Student: The target is peroxiredoxin from Halomicrobium: MNKRRVGRNESIAFTLPDASVGGEECRSETLAREHERVLVVLLRSHYCPLSREIVQSLRDEYGAFASRSTAVVAVLPDTVERGAVWQRRYELPFSVLADPGESSDDDETASGSPSFGTFEPYARYLQSLPGGALFRTDGDELRLIETVGSDGRQSFPEVEALLSEIESHDRSETRQRAGPRADTYGHH

The starting nanobody, numbered sequentially, is: QVQLQESGGGLVQAGGSLRLSCAASGSISRIFFMGWYRQAPGKEREQVAGIFRGGGTIYADSVKGRFTISRDNDTVYLQMNSLKPEDTAVYYCAAAVFVGPHGRPSIDYWGQGTQVTVSS

A model of the two together, with the target as the first chain:
């Protein structure tokens, strides 16, 4: 179990309630069609001061992510109702998805380590929350570029570092996408 | 509670320029995104450009390099250069207070629209 790998280029698929829109489903395939990248931020709990700090920093700089075709999606291991409180309190311009694990029904005493459902393998791989995962889109799929954040040592990276990392991958993607078919129109 | 007042549309020859303005008034403190959308006859309304409260901008591929969105306080501008007949449309100012499905701004307020006509 603790050797479960979260490998580069592995895909994830999900359908999760989006607390930002009253629990309507957010589907990974729709995110993939609408964005070039998705930054998923796994929050520890709704009581976590670091998780609060991170979403506020992302809120303040969301335009920079959006201008680089990158959606930010926060994931809370809690109910839609708790996610909605967060979304309203911090005025987040991005989705907050609810992804509680199977034993979340007694969450009024939930301290320490609430578990995720769909994102549990990523939470375990990170070993420390909050953290994140950056995905590139490939058709209808989200494919992992890298995990982001604390790996048992430090806090979630600063927004500038995240943006720099995204720009690095964007340059690589542009070179790969600019294959031989893209440029020879009108040569006569 | 939010009102958007557009101006700056008109008739221009291909290759020319226009500058659209949109002044927001009312309960504007919660607006996190303002943008321009356009609708040509017989076509769906499409996003042209947008600007977030933090200053980040987005553009449709068809206008990148020709159009520039900017903001000065409560007014958003769209500078349109190198205009083409294909840019002919009604241009609408838009504002979002809430995030919509899949991380897109939910356009909560629209302006009345201003016609841009680019003649050949």
């Amino acid at each position: 179990m603790n050797k479960r790998r979260v490998g580069r280029n592995e895909s994830i698929a999900f359908t999760l309630p989006d607390a930002s829109v009253g629990g309507e489903e957010c589907r990974s395939e729709t995110l993939a069609r609408e964005h070039e990248r998705v930054l998923v931020v796994l929050l520890r709990s709704h009581y976590c001061p670091l998780s609060r700090e991170i979403v506020q920093s992302l809120r303040d700089e969301y335009g920079a992510f959006a201008s680089r075709s990158t959606a930010v999606v926060a994931v809370l291991p809690d109910t839609v109702e708790r996610g909605a409180v967060w979304q309203r309190r911090y005025e987040l311009p991005f989705s907050v998805l609810a992804d509680p694990g199977e034993s979340s029904d007694d969450d009024e005493t939930a301290s320490g380590s609430p578990s995720f459902g769909t994102f549990e393998p990523y939470a375990r791989y990170l070993q420390s929350l909050p953290g994140g995962a950056l995905f590139r889109t490939d058709g209808d799929e989200l494919r992992l570029i890298e995990t982001v954040g604390s790996d048992g040592r430090q806090s979630f990276p600063e927004v500038e570092a995240l943006l720099s990392e995204i720009e690095s991958h964007d340059r690589s993607e542009t070179r790969q996408r600019a294959g031989p078919r893209a440029d020879t129109y009108g040569h006569h | 509670q939010v009102q958007l007042q557009e101006s700056g549309g008109g008739l221009v020859q291909a290759g020319g320029s226009l500058r659209l303005s949109c002044a927001a008034s009312g309960s504007i403190s919660r607006i996190f995104f303002m943008g321009w959308y356009r609708q040509a006859p017989g076509k769906e309304r499409e996003q042209v450009a947008g600007i977030f409260r933090g200053g980040g901008t987005i553009y449709a591929d068809s206008v990148k390099g020709r159009f520039t969105i900017s903001r000065d306080n409560d007014t958003v501008y769209l500078q349109m250069n190198s205009l083409k007949p294909e840019d002919t449309a009604v241009y609408y100012c838009a504002a979002a207070v809430f995030v919509g499905p899949h991380g897109r701004p939910s356009i909560d307020y629209w302006g009345q629209g201003t016609q841009v006509t680019v003649s050949s």

Tutor: Every structure and binding outcome here is a computer prediction rather than a measurement.

Student: What happens with G56A and H102N?

Tutor: The pair scores far below the starting sequence, with no reliable pose. In CDR3, H102 packs against target C26, T30 and L31 and hydrogen-bonds with R27 and H35. Asparagine may fill that site poorly, but the methyl added at CDR2 position 56, near target G63 and A64, could also be responsible.

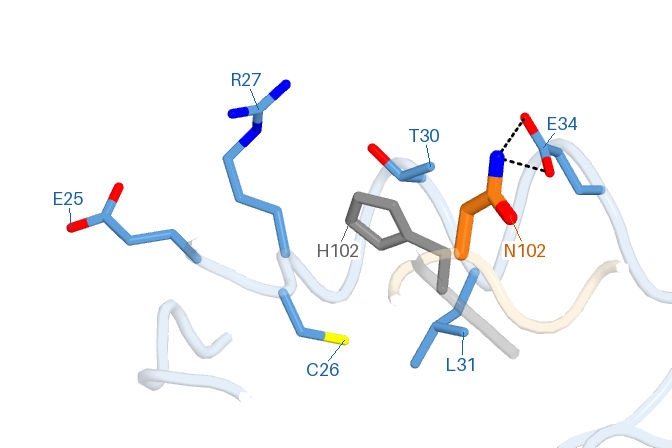
H102N beside target C26, R27, T30 and L31, with the old side chain gray, the new one orange and target residues blue. Only one of the repeated predictions is pictured each time, with dashes for its possible hydrogen bonds; a bond that most other predictions lack is treated as absent in the text.

Student: And V99P?

Tutor: Predicted affinity is higher, so this becomes the parent sequence. Valine lies against target P93 and F94; proline also reaches S20 and Q87. The pose shifts, and binder G103 gains a backbone hydrogen bond to target Y62. The rigid ring may hold CDR3 in a suitable shape.

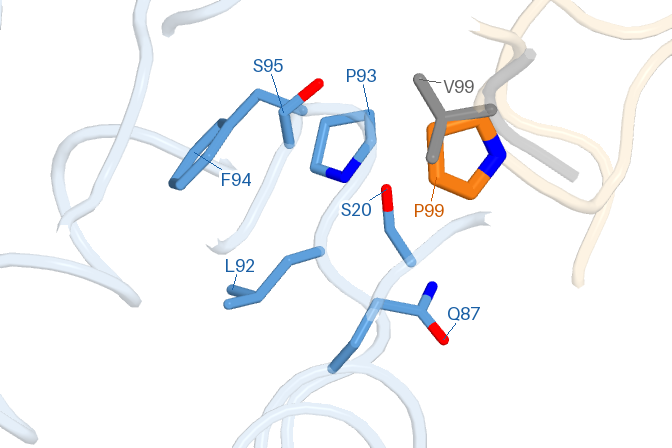
V99P among target S20, Q87, P93 and F94.

Student: How about R30K with P101K?

Tutor: That ranks far worse, and the binder has no dependable placement. R30 in CDR1 forms a salt bridge with target E91, while P101 only grazes V21. Lysine keeps the charge at 30 but changes its geometry, and at 101 it may loosen CDR3.

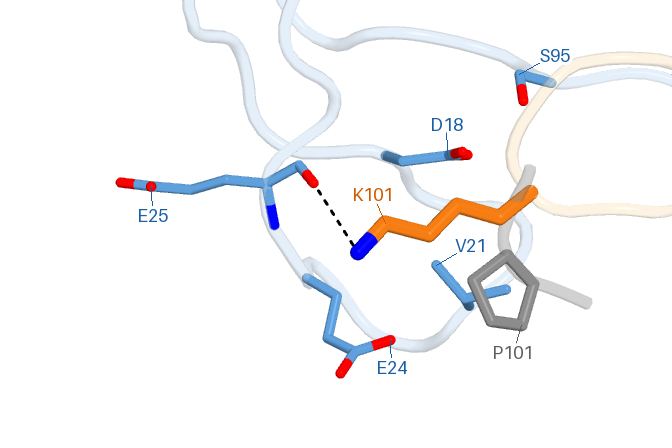
P101K near target V21, E24 and E25.

Student: What about P99Y and G100W?

Tutor: The modelled interface deteriorates sharply, leaving no trustworthy pose. P99 sits against the target's P93 patch, and G100 brushes V21 and S95. Two large aromatics probably crowd this stretch of CDR3.

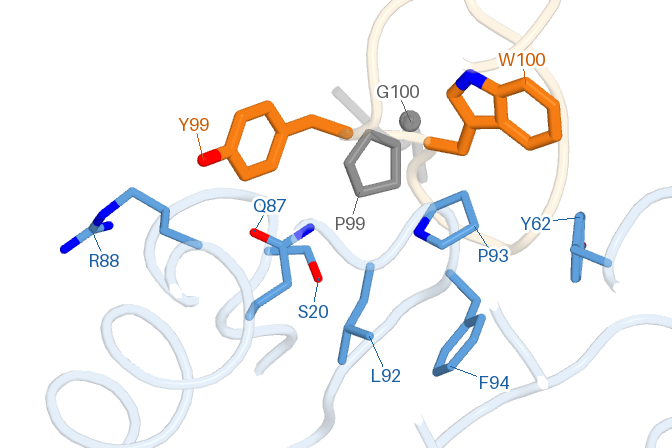
P99Y and G100W with target S20, Q87, P93 and F94.

Student: And F98G with S106R?

Tutor: These are computed to be favorable, and both join the parent sequence. Neither CDR3 position touches the target consistently, before or after. The pose shifts, but contacts don't explain the gain.

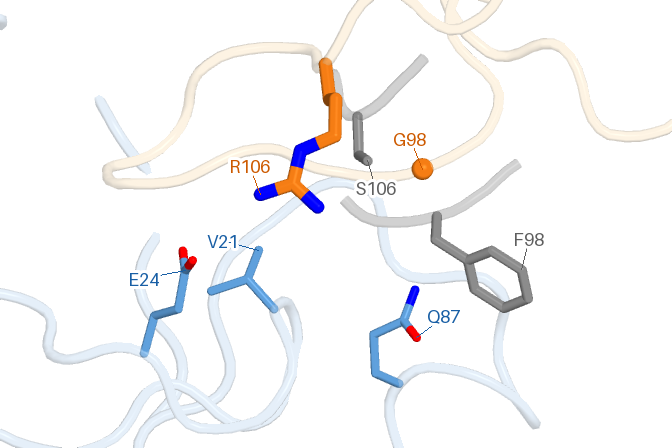
F98G and S106R with target V21, E24 and Q87.

Student: What does R53I do?

Tutor: It scores below the parent sequence. This CDR2 arginine lightly touches target D60 and E91, whereas isoleucine makes no lasting contact. The pose moves and binder I58 settles against target S67, apparently without making up for the positive charge lost near two acids.

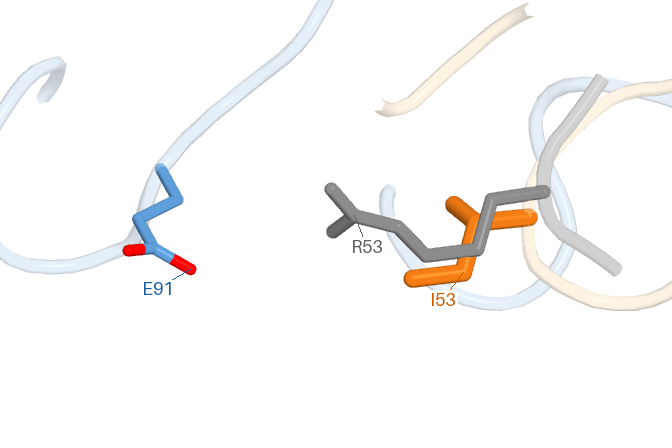
R53I near target E91.

Student: F52Q together with P99M?

Tutor: Predicted affinity is far lower, with no credible pose. F52 in CDR2 rests on target Y62, G63 and A66, and P99 on S20, Q87 and P93. Both rings give way to flexible chains, so either replacement could be the cause.

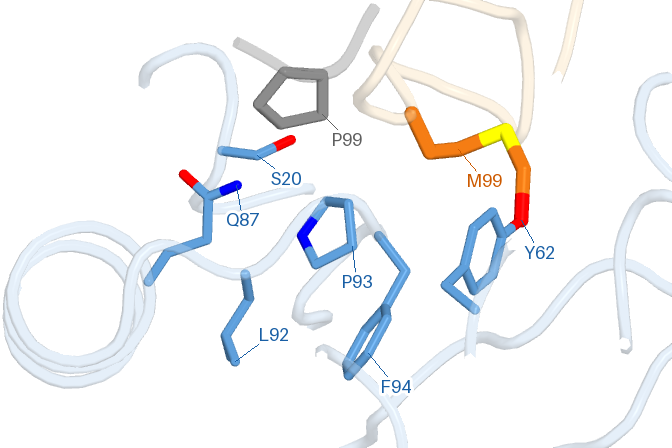
P99M among target S20, Q87, P93 and F94.

Student: And I58T?

Tutor: It ranks worse. Isoleucine in CDR2 skims target A66 and S67; the smaller, polar threonine loses that touch, and binder P99 leaves target S20. Even a light nonpolar contact may help seat the binder.

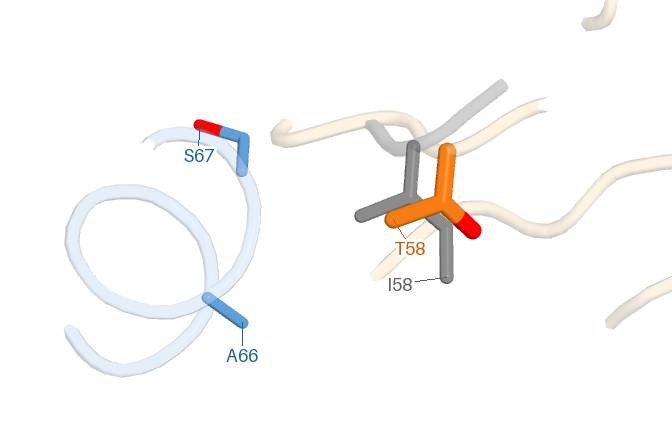
I58T beside target A66 and S67.

Student: What of G54N and G100R?

Tutor: They are computed to be strongly unfavorable, and no pose is convincing. G54 in CDR2 just reaches target D60, and G100 just reaches V21. One or both positions may need glycine's small size or backbone freedom.

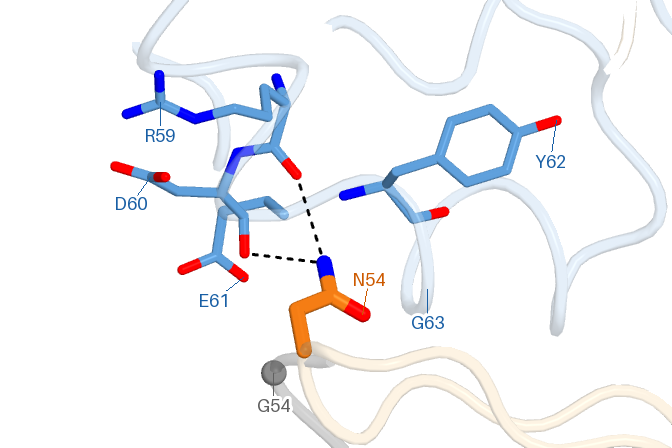
G54N near target R59, D60 and E61.

Student: How do Y59L and P99I fare?

Tutor: They score far below the parent sequence. Binder position 59 has no stable target contact either way. I99 keeps target S20 and P93 and adds F94, but loses Q87. That modest change hardly explains the drop; proline's rigidity or Y59's role within the nanobody may matter.

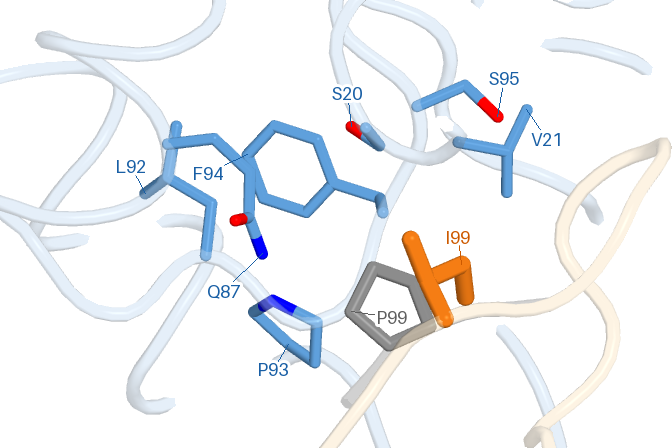
P99I with target S20, Q87, P93 and F94.

Student: And F52S with D108I?

Tutor: The modelled interface improves, and both are carried forward. The pose shifts: in place of phenylalanine's packing on target Y62, G63 and A66, serine hydrogen-bonds to E61 and the D60 backbone while lying against E61 and G63. In CDR1, F32 gains target Y62 and G63, and F33 gains G63. CDR3 position 108, previously out of steady contact, now grazes the target's tail around P180. A small hydroxyl plausibly suits the acidic patch, though neither replacement is tested alone.

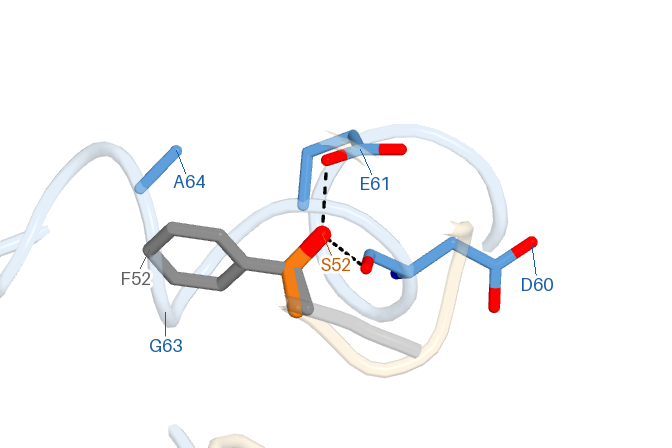
F52S with target D60, E61, G63 and A64, the old binder laid onto the new pose.

Student: What about R53I with G56S?

Tutor: Predicted affinity is about the same, and the parent sequence stays. R53 now forms salt bridges with target D60 and E91, though it lies near the like-charged R59. Isoleucine gives these up but retains packing and a backbone hydrogen bond with D60. S56 keeps glycine's backbone bond to target E61 and adds one through its hydroxyl, which may offset the loss.

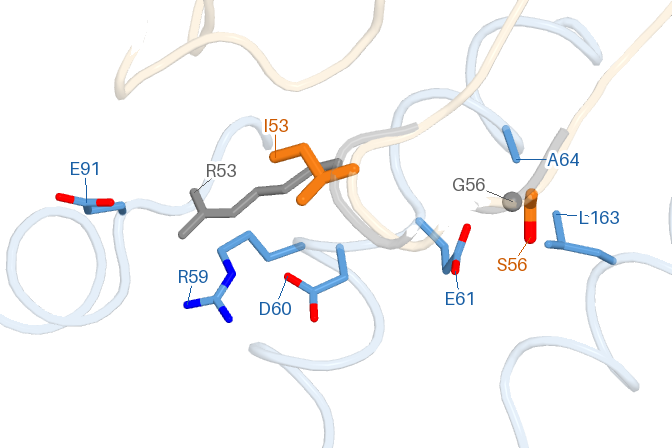
R53I and G56S with target R59, D60, E61 and E91.

Student: And R53I with F33A?

Tutor: That combination ranks worse. The salt bridges go again, and where F33 presses on target G63 and P180, alanine only brushes G63. Both losses may contribute.

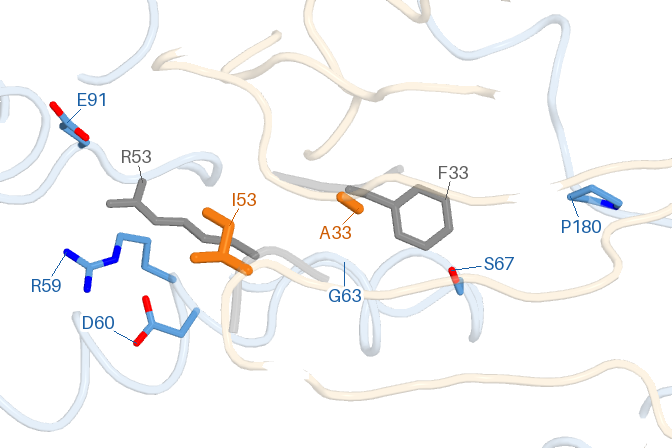
R53I and F33A with target D60, G63, E91 and P180.

Student: What does R53Y give?

Tutor: Predicted affinity is lower. Tyrosine packs against target R59, D60 and E91 and hydrogen-bonds to E91, while binder I107 gains target H187. Yet the salt bridges and the backbone bond to D60 disappear, suggesting that a neutral ring cannot match arginine here.

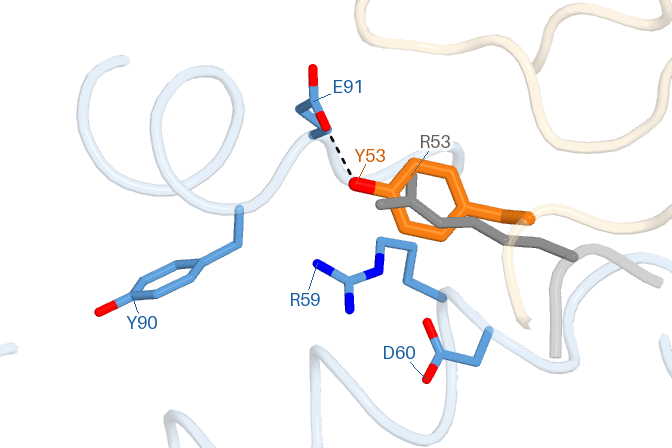
R53Y among target R59, D60, Y90 and E91.

Student: And I58A with R104L?

Tutor: The modelled interface deteriorates greatly. Alanine reduces packing on target S67 to a light touch on S67 and R68. In CDR3, leucine still lies against target E34 but cannot form arginine's salt bridge. Binder P99 also loses target Q87, and H102 loses R27, so the disturbance seems to spread along the loop.

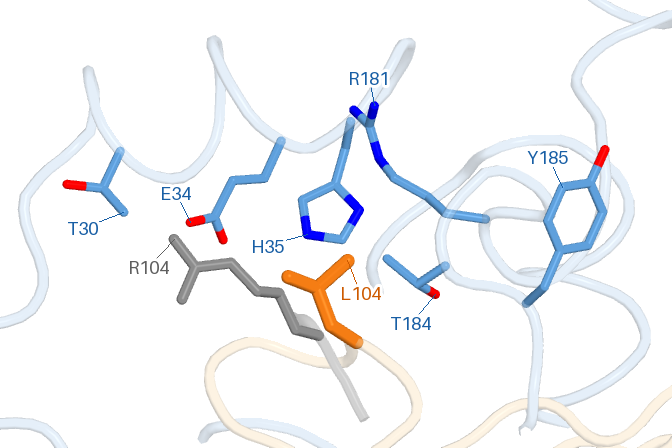
R104L near target T30, E34 and H35.

Student: Which design is best overall?

Tutor: The one from the F52S and D108I step, which also carries V99P, F98G and S106R. It ranks far better than the start, with a confidently predicted interface: QVQLQESGGGLVQAGGSLRLSCAASGSISRIFFMGWYRQAPGKEREQVAGISRGGGTIYADSVKGRFTISRDNDTVYLQMNSLKPEDTAVYYCAAAVGPGPHGRPRIIYWGQGTQVTVSS

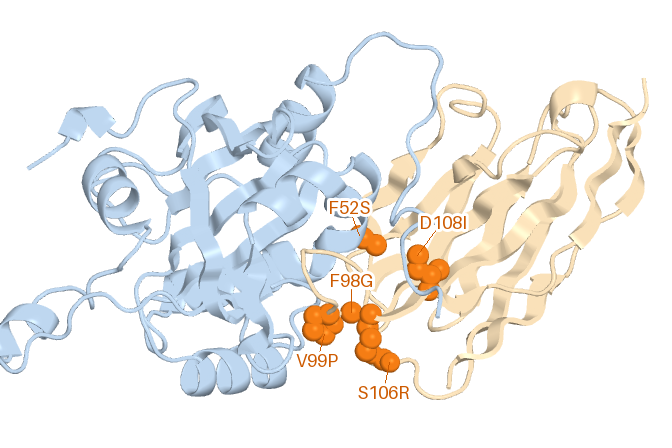
The final complex, with the target pale blue, the binder pale orange and side chains that differ from the start as orange spheres.

Student: What does this target want from a binder?

Tutor: In CDR3, the predictions favor proline at 99 against target S20, Q87, P93 and F94. They also support keeping H102 against target C26, R27, T30 and L31, and R104 paired with E34, although those two are only replaced in pairs.

In CDR2, they favor arginine at 53 between target D60 and E91, and nonpolar isoleucine at 58 against S67. The best design adds a small hydrogen-bonding serine at 52, with G54 and G56 bonding to target D60 and E61 through their backbones. Its aromatic F32 and F33 cover target G63 and P180, and framework Q47 hydrogen-bonds to S67 and G179.

The predictions argue against removing the charge at 53 on its own or shrinking 58. Replacing P99 or enlarging G100 also looks risky, though that evidence comes entirely from paired replacements.